Scientist: The target is a cupin domain-containing protein from Bacteroidota: MPFIDYNSRTKFKIWDGIYGSVAHSDKATYCHFTIEDGTILPEHSHVHEQWCHVIEGELEFDIAGEKSVLRPGMSAFIPSWAPHSARALTACKVIDCFTPAREDFIELERKAAAEE

The starting antibody Fv, numbered sequentially along each chain, is: VH: QVQLKQSGPGLVQPSQSLSITCTVSGFSLSNHAAHWVRQSPGKGLEWLGVIYPKGIIRYNTPFTSRLSINKDNSKSQVFFKMNSLQSNDTAIYYCARVGTGLKIEIDYWGQGTLVTVSA VL: DILLTQSPVILSVSPGERVSFSCRASQSVRSYLHWYQQRTNGSPRLLIKYATTLNDGIPSRFSGSGSGTDFTLSINSVESEDIADYYCQQILELPWTFGAGTKLELK

All structures and binding effects here are computed, not measured.

The first mutant takes heavy lysine 54 to glycine and heavy isoleucine 56 to tyrosine, both in CDR-H2. What happens?

Colleague: The pair is predicted to be advantageous and becomes the current lead. Gly54 gives up most of the lysine's contact with target Trp81, while Tyr56 keeps target Pro83 and reaches Ala64. Heavy Leu102 also picks up target Phe105 and Leu108, although light Tyr32 loses hydrogen bonds. Broader packing may outweigh those losses.

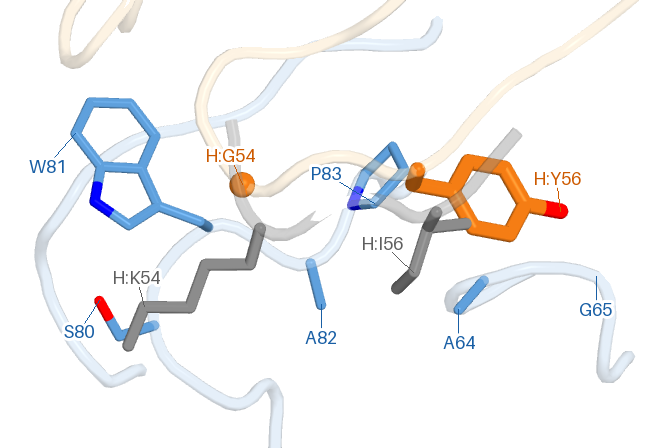
Heavy isoleucine 56 to tyrosine and lysine 54 to glycine near target Ala64, Trp81 and Pro83, with old side chains gray, new ones orange and target residues blue. In every panel, a dashed line is a polar contact in that particular model; a bond that most other predictions lack is treated as absent in the text.

Scientist: What about heavy threonine 100 to phenylalanine with heavy leucine 102 to tyrosine, in CDR-H3?

Colleague: That is a large predicted loss. Phe100 does not hold the threonine's contact with target Trp81, and Tyr102 lets go of target Ile14 and Phe105. The backbone hydrogen bond from heavy Gly101 to target Ser45 also disappears, suggesting that the rings unseat the loop.

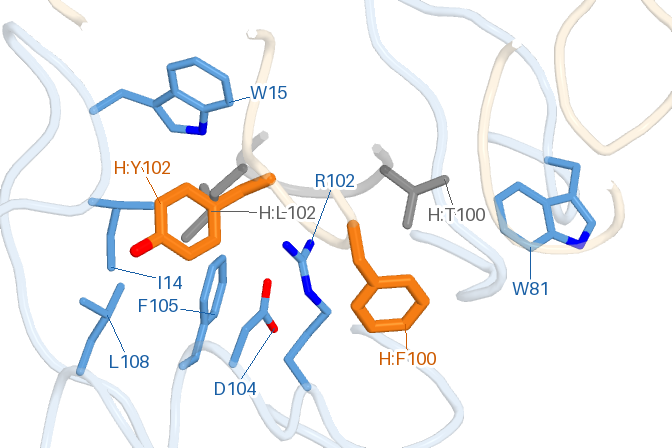
Heavy leucine 102 to tyrosine and threonine 100 to phenylalanine, with target Trp15, Trp81 and Phe105.

Scientist: And heavy threonine 100 to methionine, with light leucine 92 to isoleucine in CDR-L3?

Colleague: This mutant is predicted to be damaging. Ile92 rests against target Ile40 as the leucine does, but Met100 leaves target Trp81 and finds no stable partner. Position 100 may have little use for a long side chain.

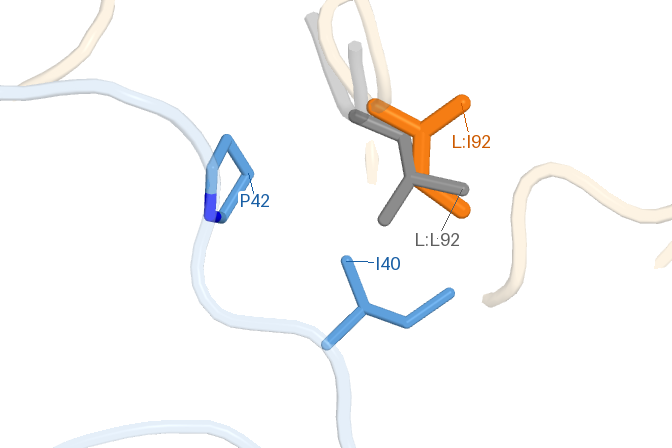
Light leucine 92 to isoleucine beside target Ile40 and Pro42.

Scientist: Suppose we take heavy glycine 54 to threonine and heavy glycine 101 to tyrosine?

Colleague: The predicted loss is large. Thr54 meets target Trp81, and Tyr101 keeps the backbone bond to target Ser45 while adding His46, His48 and Asp104. However, heavy Leu102 loses target Phe105 and Leu108. The new contacts may come at the cost of loop shapes that glycine allows.

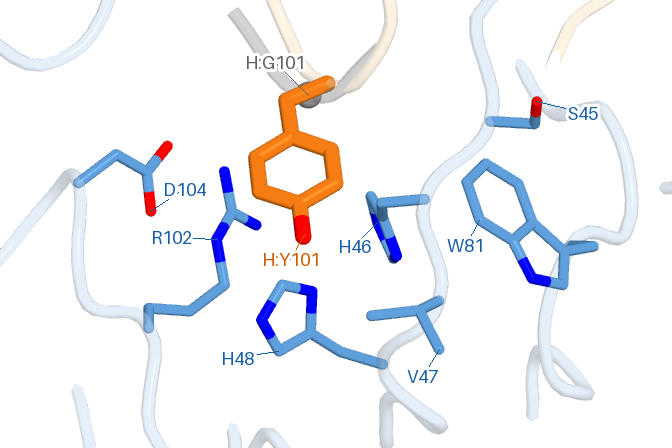
Heavy glycine 101 to tyrosine among target Ser45, His46, His48 and Asp104.

Scientist: How does heavy serine 30 to threonine, in CDR-H1, fare with heavy leucine 102 to phenylalanine?

Colleague: It comes out as a predicted loss. Either residue at 30 only grazes target Trp81. Phe102 trades target Asp104 and Leu108 for Leu41 and His44, and heavy Ile104 loses target Trp15. A flat ring may fit this largely hydrophobic patch less well than branched leucine.

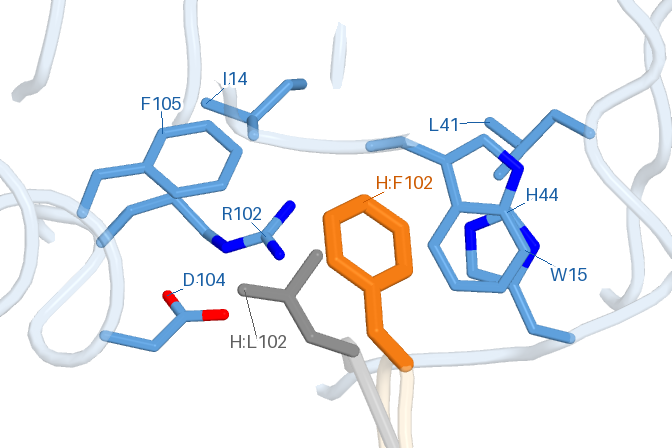
Heavy leucine 102 to phenylalanine near target Trp15, Leu41, His44 and Phe105.

Scientist: Next is heavy proline 53 to phenylalanine with light isoleucine 91 to methionine.

Colleague: Together they are predicted to be severely damaging. In the current lead, Pro53 lies against target Trp81 and Ile91 against target Pro42. The mutant's placement is too uncertain to read contacts from, so the cause remains open.

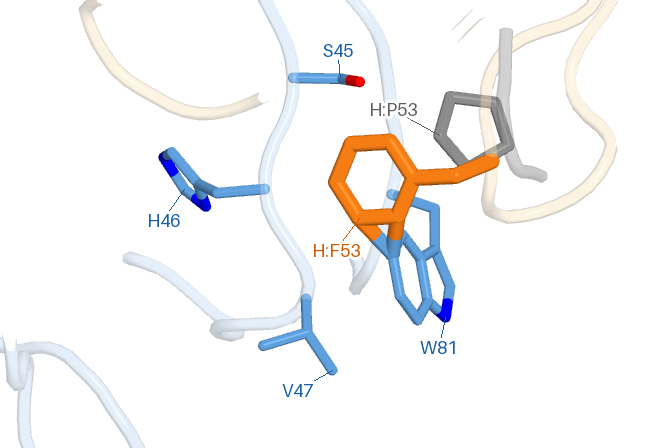
Heavy proline 53 to phenylalanine, with target Ser45, His46 and Trp81.

Scientist: What if heavy tyrosine 56 to leucine accompanies light leucine 92 to isoleucine?

Colleague: Both are predicted to be tolerated, leaving the current lead in place. Leu56 still covers target Ala64 and Pro83, so hydrophobic packing there seems not to need a ring. Ile92 keeps target Ile40, which points to Met100 as the likelier problem in its earlier pairing.

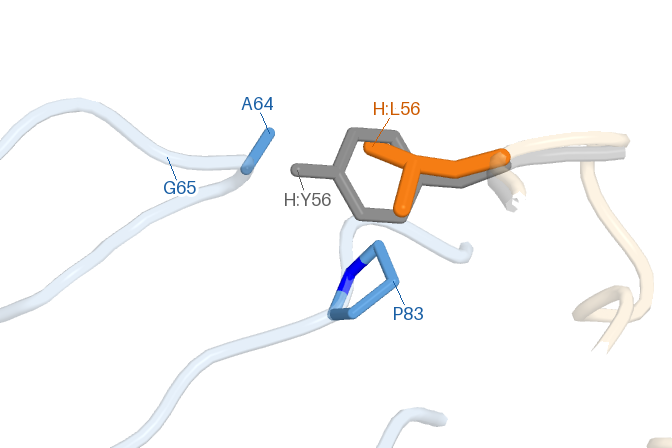
Heavy tyrosine 56 to leucine by target Ala64 and Pro83.

Scientist: And heavy arginine 58 to lysine, in CDR-H2, plus heavy threonine 100 to phenylalanine?

Colleague: A large loss is predicted. Arginine's broad charged group forms salt bridges with target Glu43 and Asp62, whereas lysine keeps only Glu43. Phe100 does touch target Trp81 here, but heavy Asn31 loses it. Either swap could be responsible.

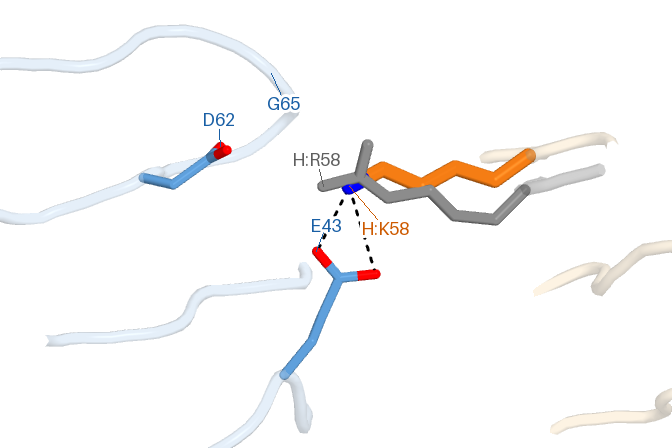
Heavy arginine 58 to lysine, with target Glu43 and Asp62.

Scientist: What comes of heavy asparagine 31 to tyrosine with heavy tyrosine 56 to tryptophan?

Colleague: The prediction is essentially unchanged, so neither is kept. Tyr31 sits on target Trp81 as the asparagine does, and Trp56 adds target Trp81 and Ala82 to Ala64 and Pro83. These sites appear to have room for bulk without rewarding it.

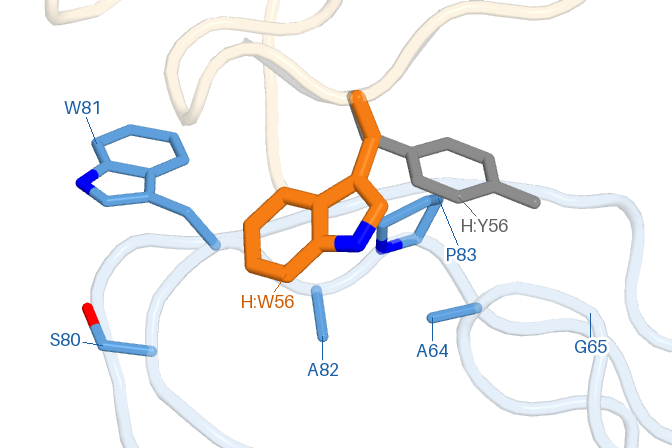
Heavy tyrosine 56 to tryptophan near target Ala64, Trp81, Ala82 and Pro83.

Scientist: How about heavy asparagine 31 to aspartate and light tyrosine 32 to arginine, in CDR-L1?

Colleague: That mutant is predicted to be strongly damaging. Arg32 gains a salt bridge to target Asp16 but abandons Pro42. Asp31 scarcely reaches target Trp81, and heavy Thr100 loses it too. The charge pair apparently cannot repay the lost packing.

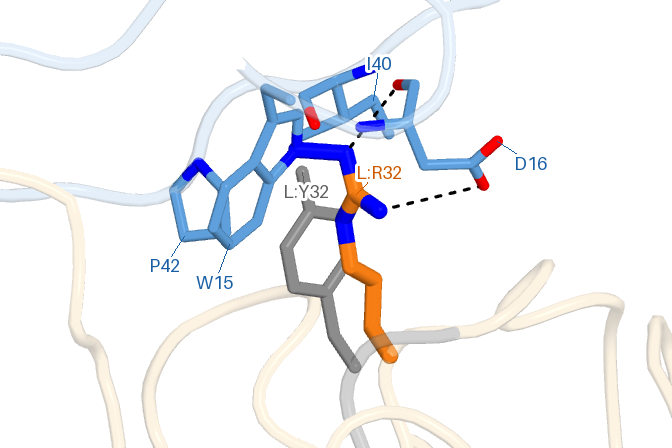
Light tyrosine 32 to arginine among target Trp15, Asp16, Ile40 and Pro42.

Scientist: Now take heavy threonine 100 to serine and light leucine 94 to tyrosine, in CDR-L3.

Colleague: This brings a predicted gain, and the current lead takes on both swaps. Ser100 keeps target Trp81 with a smaller side chain, and Tyr94 lies against target Glu43, which the leucine only brushes. Heavy Leu102 loses target Ile14. An easier fit at 100 or more coverage at 94 could explain the gain.

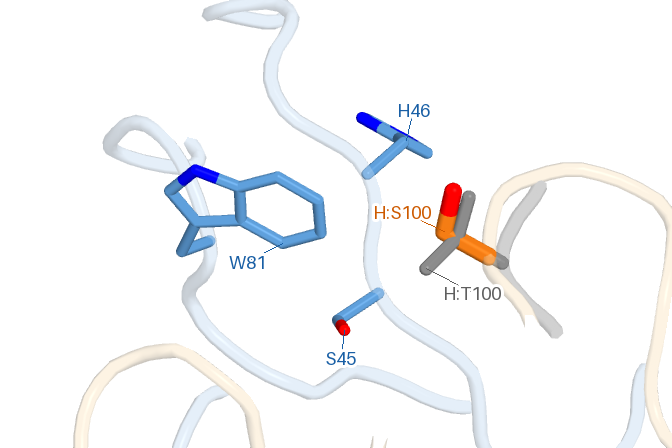
Heavy threonine 100 to serine beside target Ser45, His46 and Trp81.

Scientist: What does heavy serine 30 to threonine do alongside heavy asparagine 31 to tyrosine?

Colleague: They are predicted to be tolerated, with no benefit to carry forward. Position 30 stays at the fringe of target Trp81 and 31 stays against it. This also suggests that Phe102 caused the earlier loss involving Thr30.

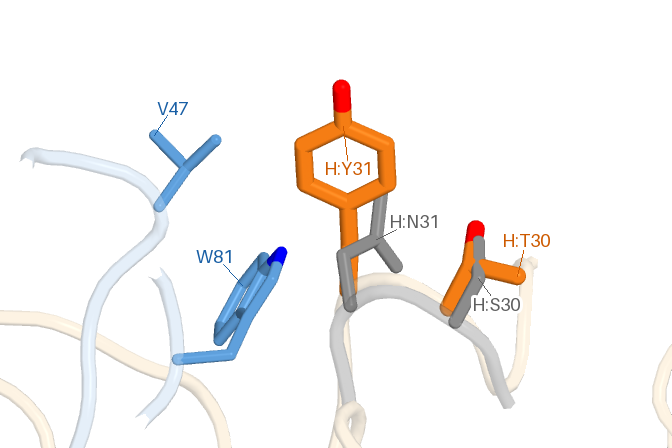
Heavy asparagine 31 to tyrosine and serine 30 to threonine near target Val47 and Trp81.

Scientist: And heavy leucine 102 to valine with light tyrosine 32 to glutamine?

Colleague: The result is a large predicted loss. The shorter valine only skims target Trp15, Asp104 and Phe105, where leucine makes firm contact. Gln32 hydrogen bonds to target Asp16 but misses Pro42. Both swaps thin the packing in the region of target Trp15, a plausible cause.

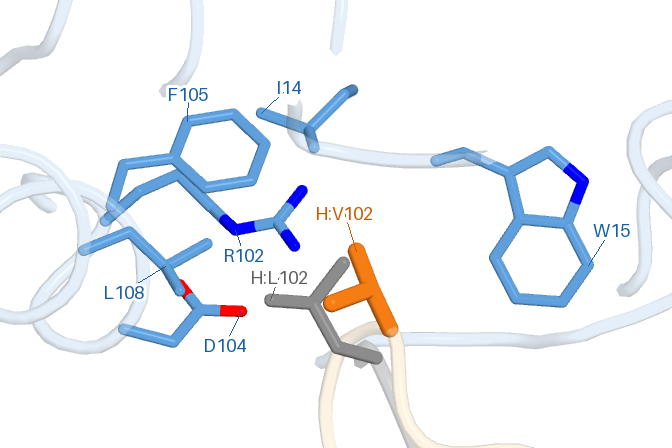
Heavy leucine 102 to valine, with target Trp15, Asp104, Phe105 and Leu108.

Scientist: What about light arginine 30 to glycine and light glutamate 93 to leucine?

Colleague: They are predicted to be advantageous, and both join the current lead. Gly30 forfeits salt bridges to target Asp16 and Glu36, while Leu93 just brushes target Ile40, where the glutamate has no lasting contact. The contacts do not explain the gain, though exposed salt bridges often contribute little.

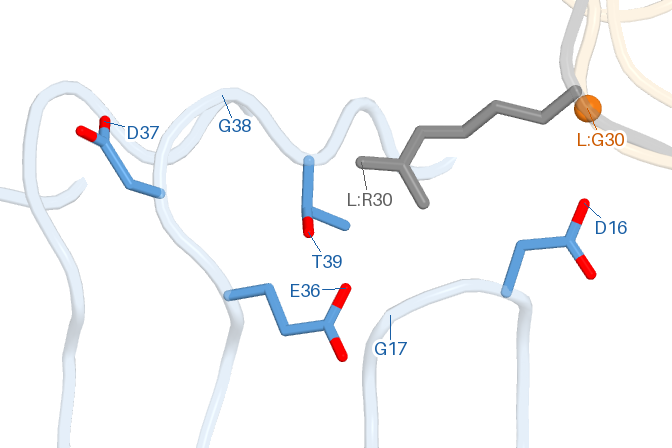
Light arginine 30 to glycine near target Asp16 and Glu36.

Scientist: Then heavy asparagine 31 to serine, with light tyrosine 94 to leucine?

Colleague: The predicted effect is neutral, and the current lead stands. Ser31 holds target Trp81, and Leu94 now rests on target Glu43. Since undoing Tyr94 seems to cost little, Ser100 may account for more of their earlier gain, although the background has changed.

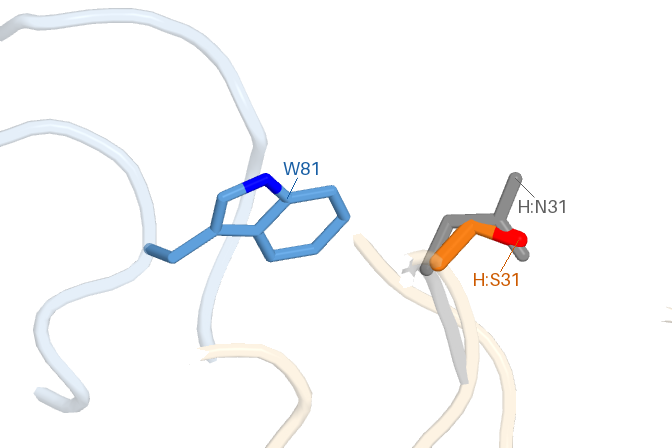
Heavy asparagine 31 to serine beside target Trp81.

Scientist: How do heavy tyrosine 52 to valine and heavy isoleucine 104 to tyrosine fare?

Colleague: They are predicted to be highly damaging. Val52 loses the hydrogen bond to target Glu43 and the packing on Glu43 and Pro83, and heavy Arg58 loses target Asp62. Tyr104 adds hydrogen bonds to target His44 and the Pro42 backbone, but these apparently cannot compensate, and its bulk may carry its own cost.

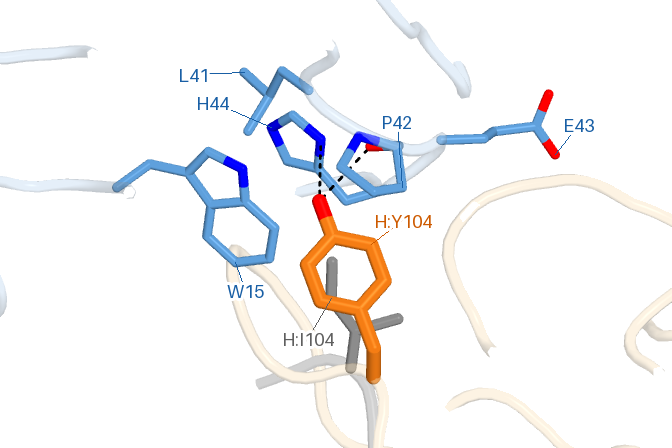
Heavy isoleucine 104 to tyrosine among target Trp15, Pro42, Glu43 and His44.

Scientist: And heavy proline 53 to asparagine with light leucine 92 to tyrosine?

Colleague: Here the prediction is a large loss. Asn53 keeps target Trp81 and hydrogen bonds to Ser45, and Tyr92 keeps target Ile40. Yet heavy Asn31, Leu102 and Ile104 lose target Trp81, Asp104 and Pro42, respectively. Removing proline's rigidity or enlarging position 92 may shift the whole fit.

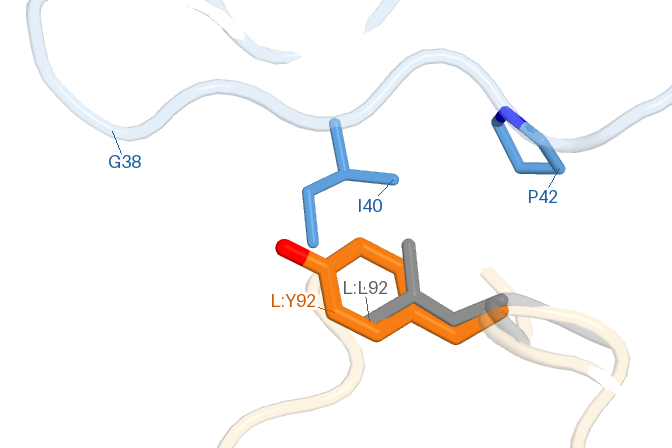
Light leucine 92 to tyrosine by target Ile40 and Pro42.

Scientist: Which design comes out best overall?

Colleague: The current lead, with heavy Gly54, Tyr56 and Ser100 and light Gly30, Leu93 and Tyr94. It is predicted to be far better than the start, with a confidently modelled interface. Its sequence is: VH: QVQLKQSGPGLVQPSQSLSITCTVSGFSLSNHAAHWVRQSPGKGLEWLGVIYPGGYIRYNTPFTSRLSINKDNSKSQVFFKMNSLQSNDTAIYYCARVGSGLKIEIDYWGQGTLVTVSA VL: DILLTQSPVILSVSPGERVSFSCRASQSVGSYLHWYQQRTNGSPRLLIKYATTLNDGIPSRFSGSGSGTDFTLSINSVESEDIADYYCQQILLYPWTFGAGTKLELK

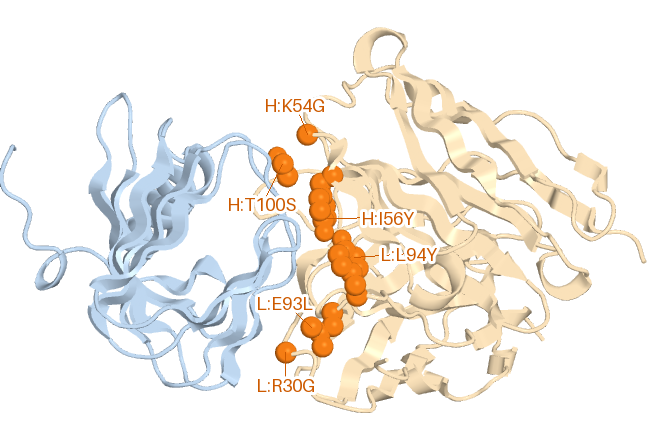
The whole final complex, with the target pale blue, the binder pale orange and side chains that differ from the start as orange spheres.

Scientist: So what does this target want from a binder?

Colleague: The predictions favor close hydrophobic packing around target Trp15, Ile40, Pro42 and Phe105, supplied by heavy Leu102 and Ile104, the ring of light Tyr32, and branched side chains at light 91 and 92. On the polar side, they favor heavy Tyr52 hydrogen bonding to target Glu43, heavy Arg58 bridging Glu43 and Asp62, and the heavy Gly101 backbone pairing with target Ser45. Against target Trp81, they favor heavy Pro53 and a small residue at heavy 100.

There is latitude for leucine or an aromatic at heavy 56, various uncharged residues at heavy 31, and leucine or tyrosine at light 94, while glycine suffices at heavy 54 and light 30. Because the swaps come in pairs, individual preferences are inferences. With that caution, the predictions argue against bulk at heavy 100 and 101, rings or a shorter side chain at heavy 102, and trading established packing for an extra hydrogen bond or salt bridge.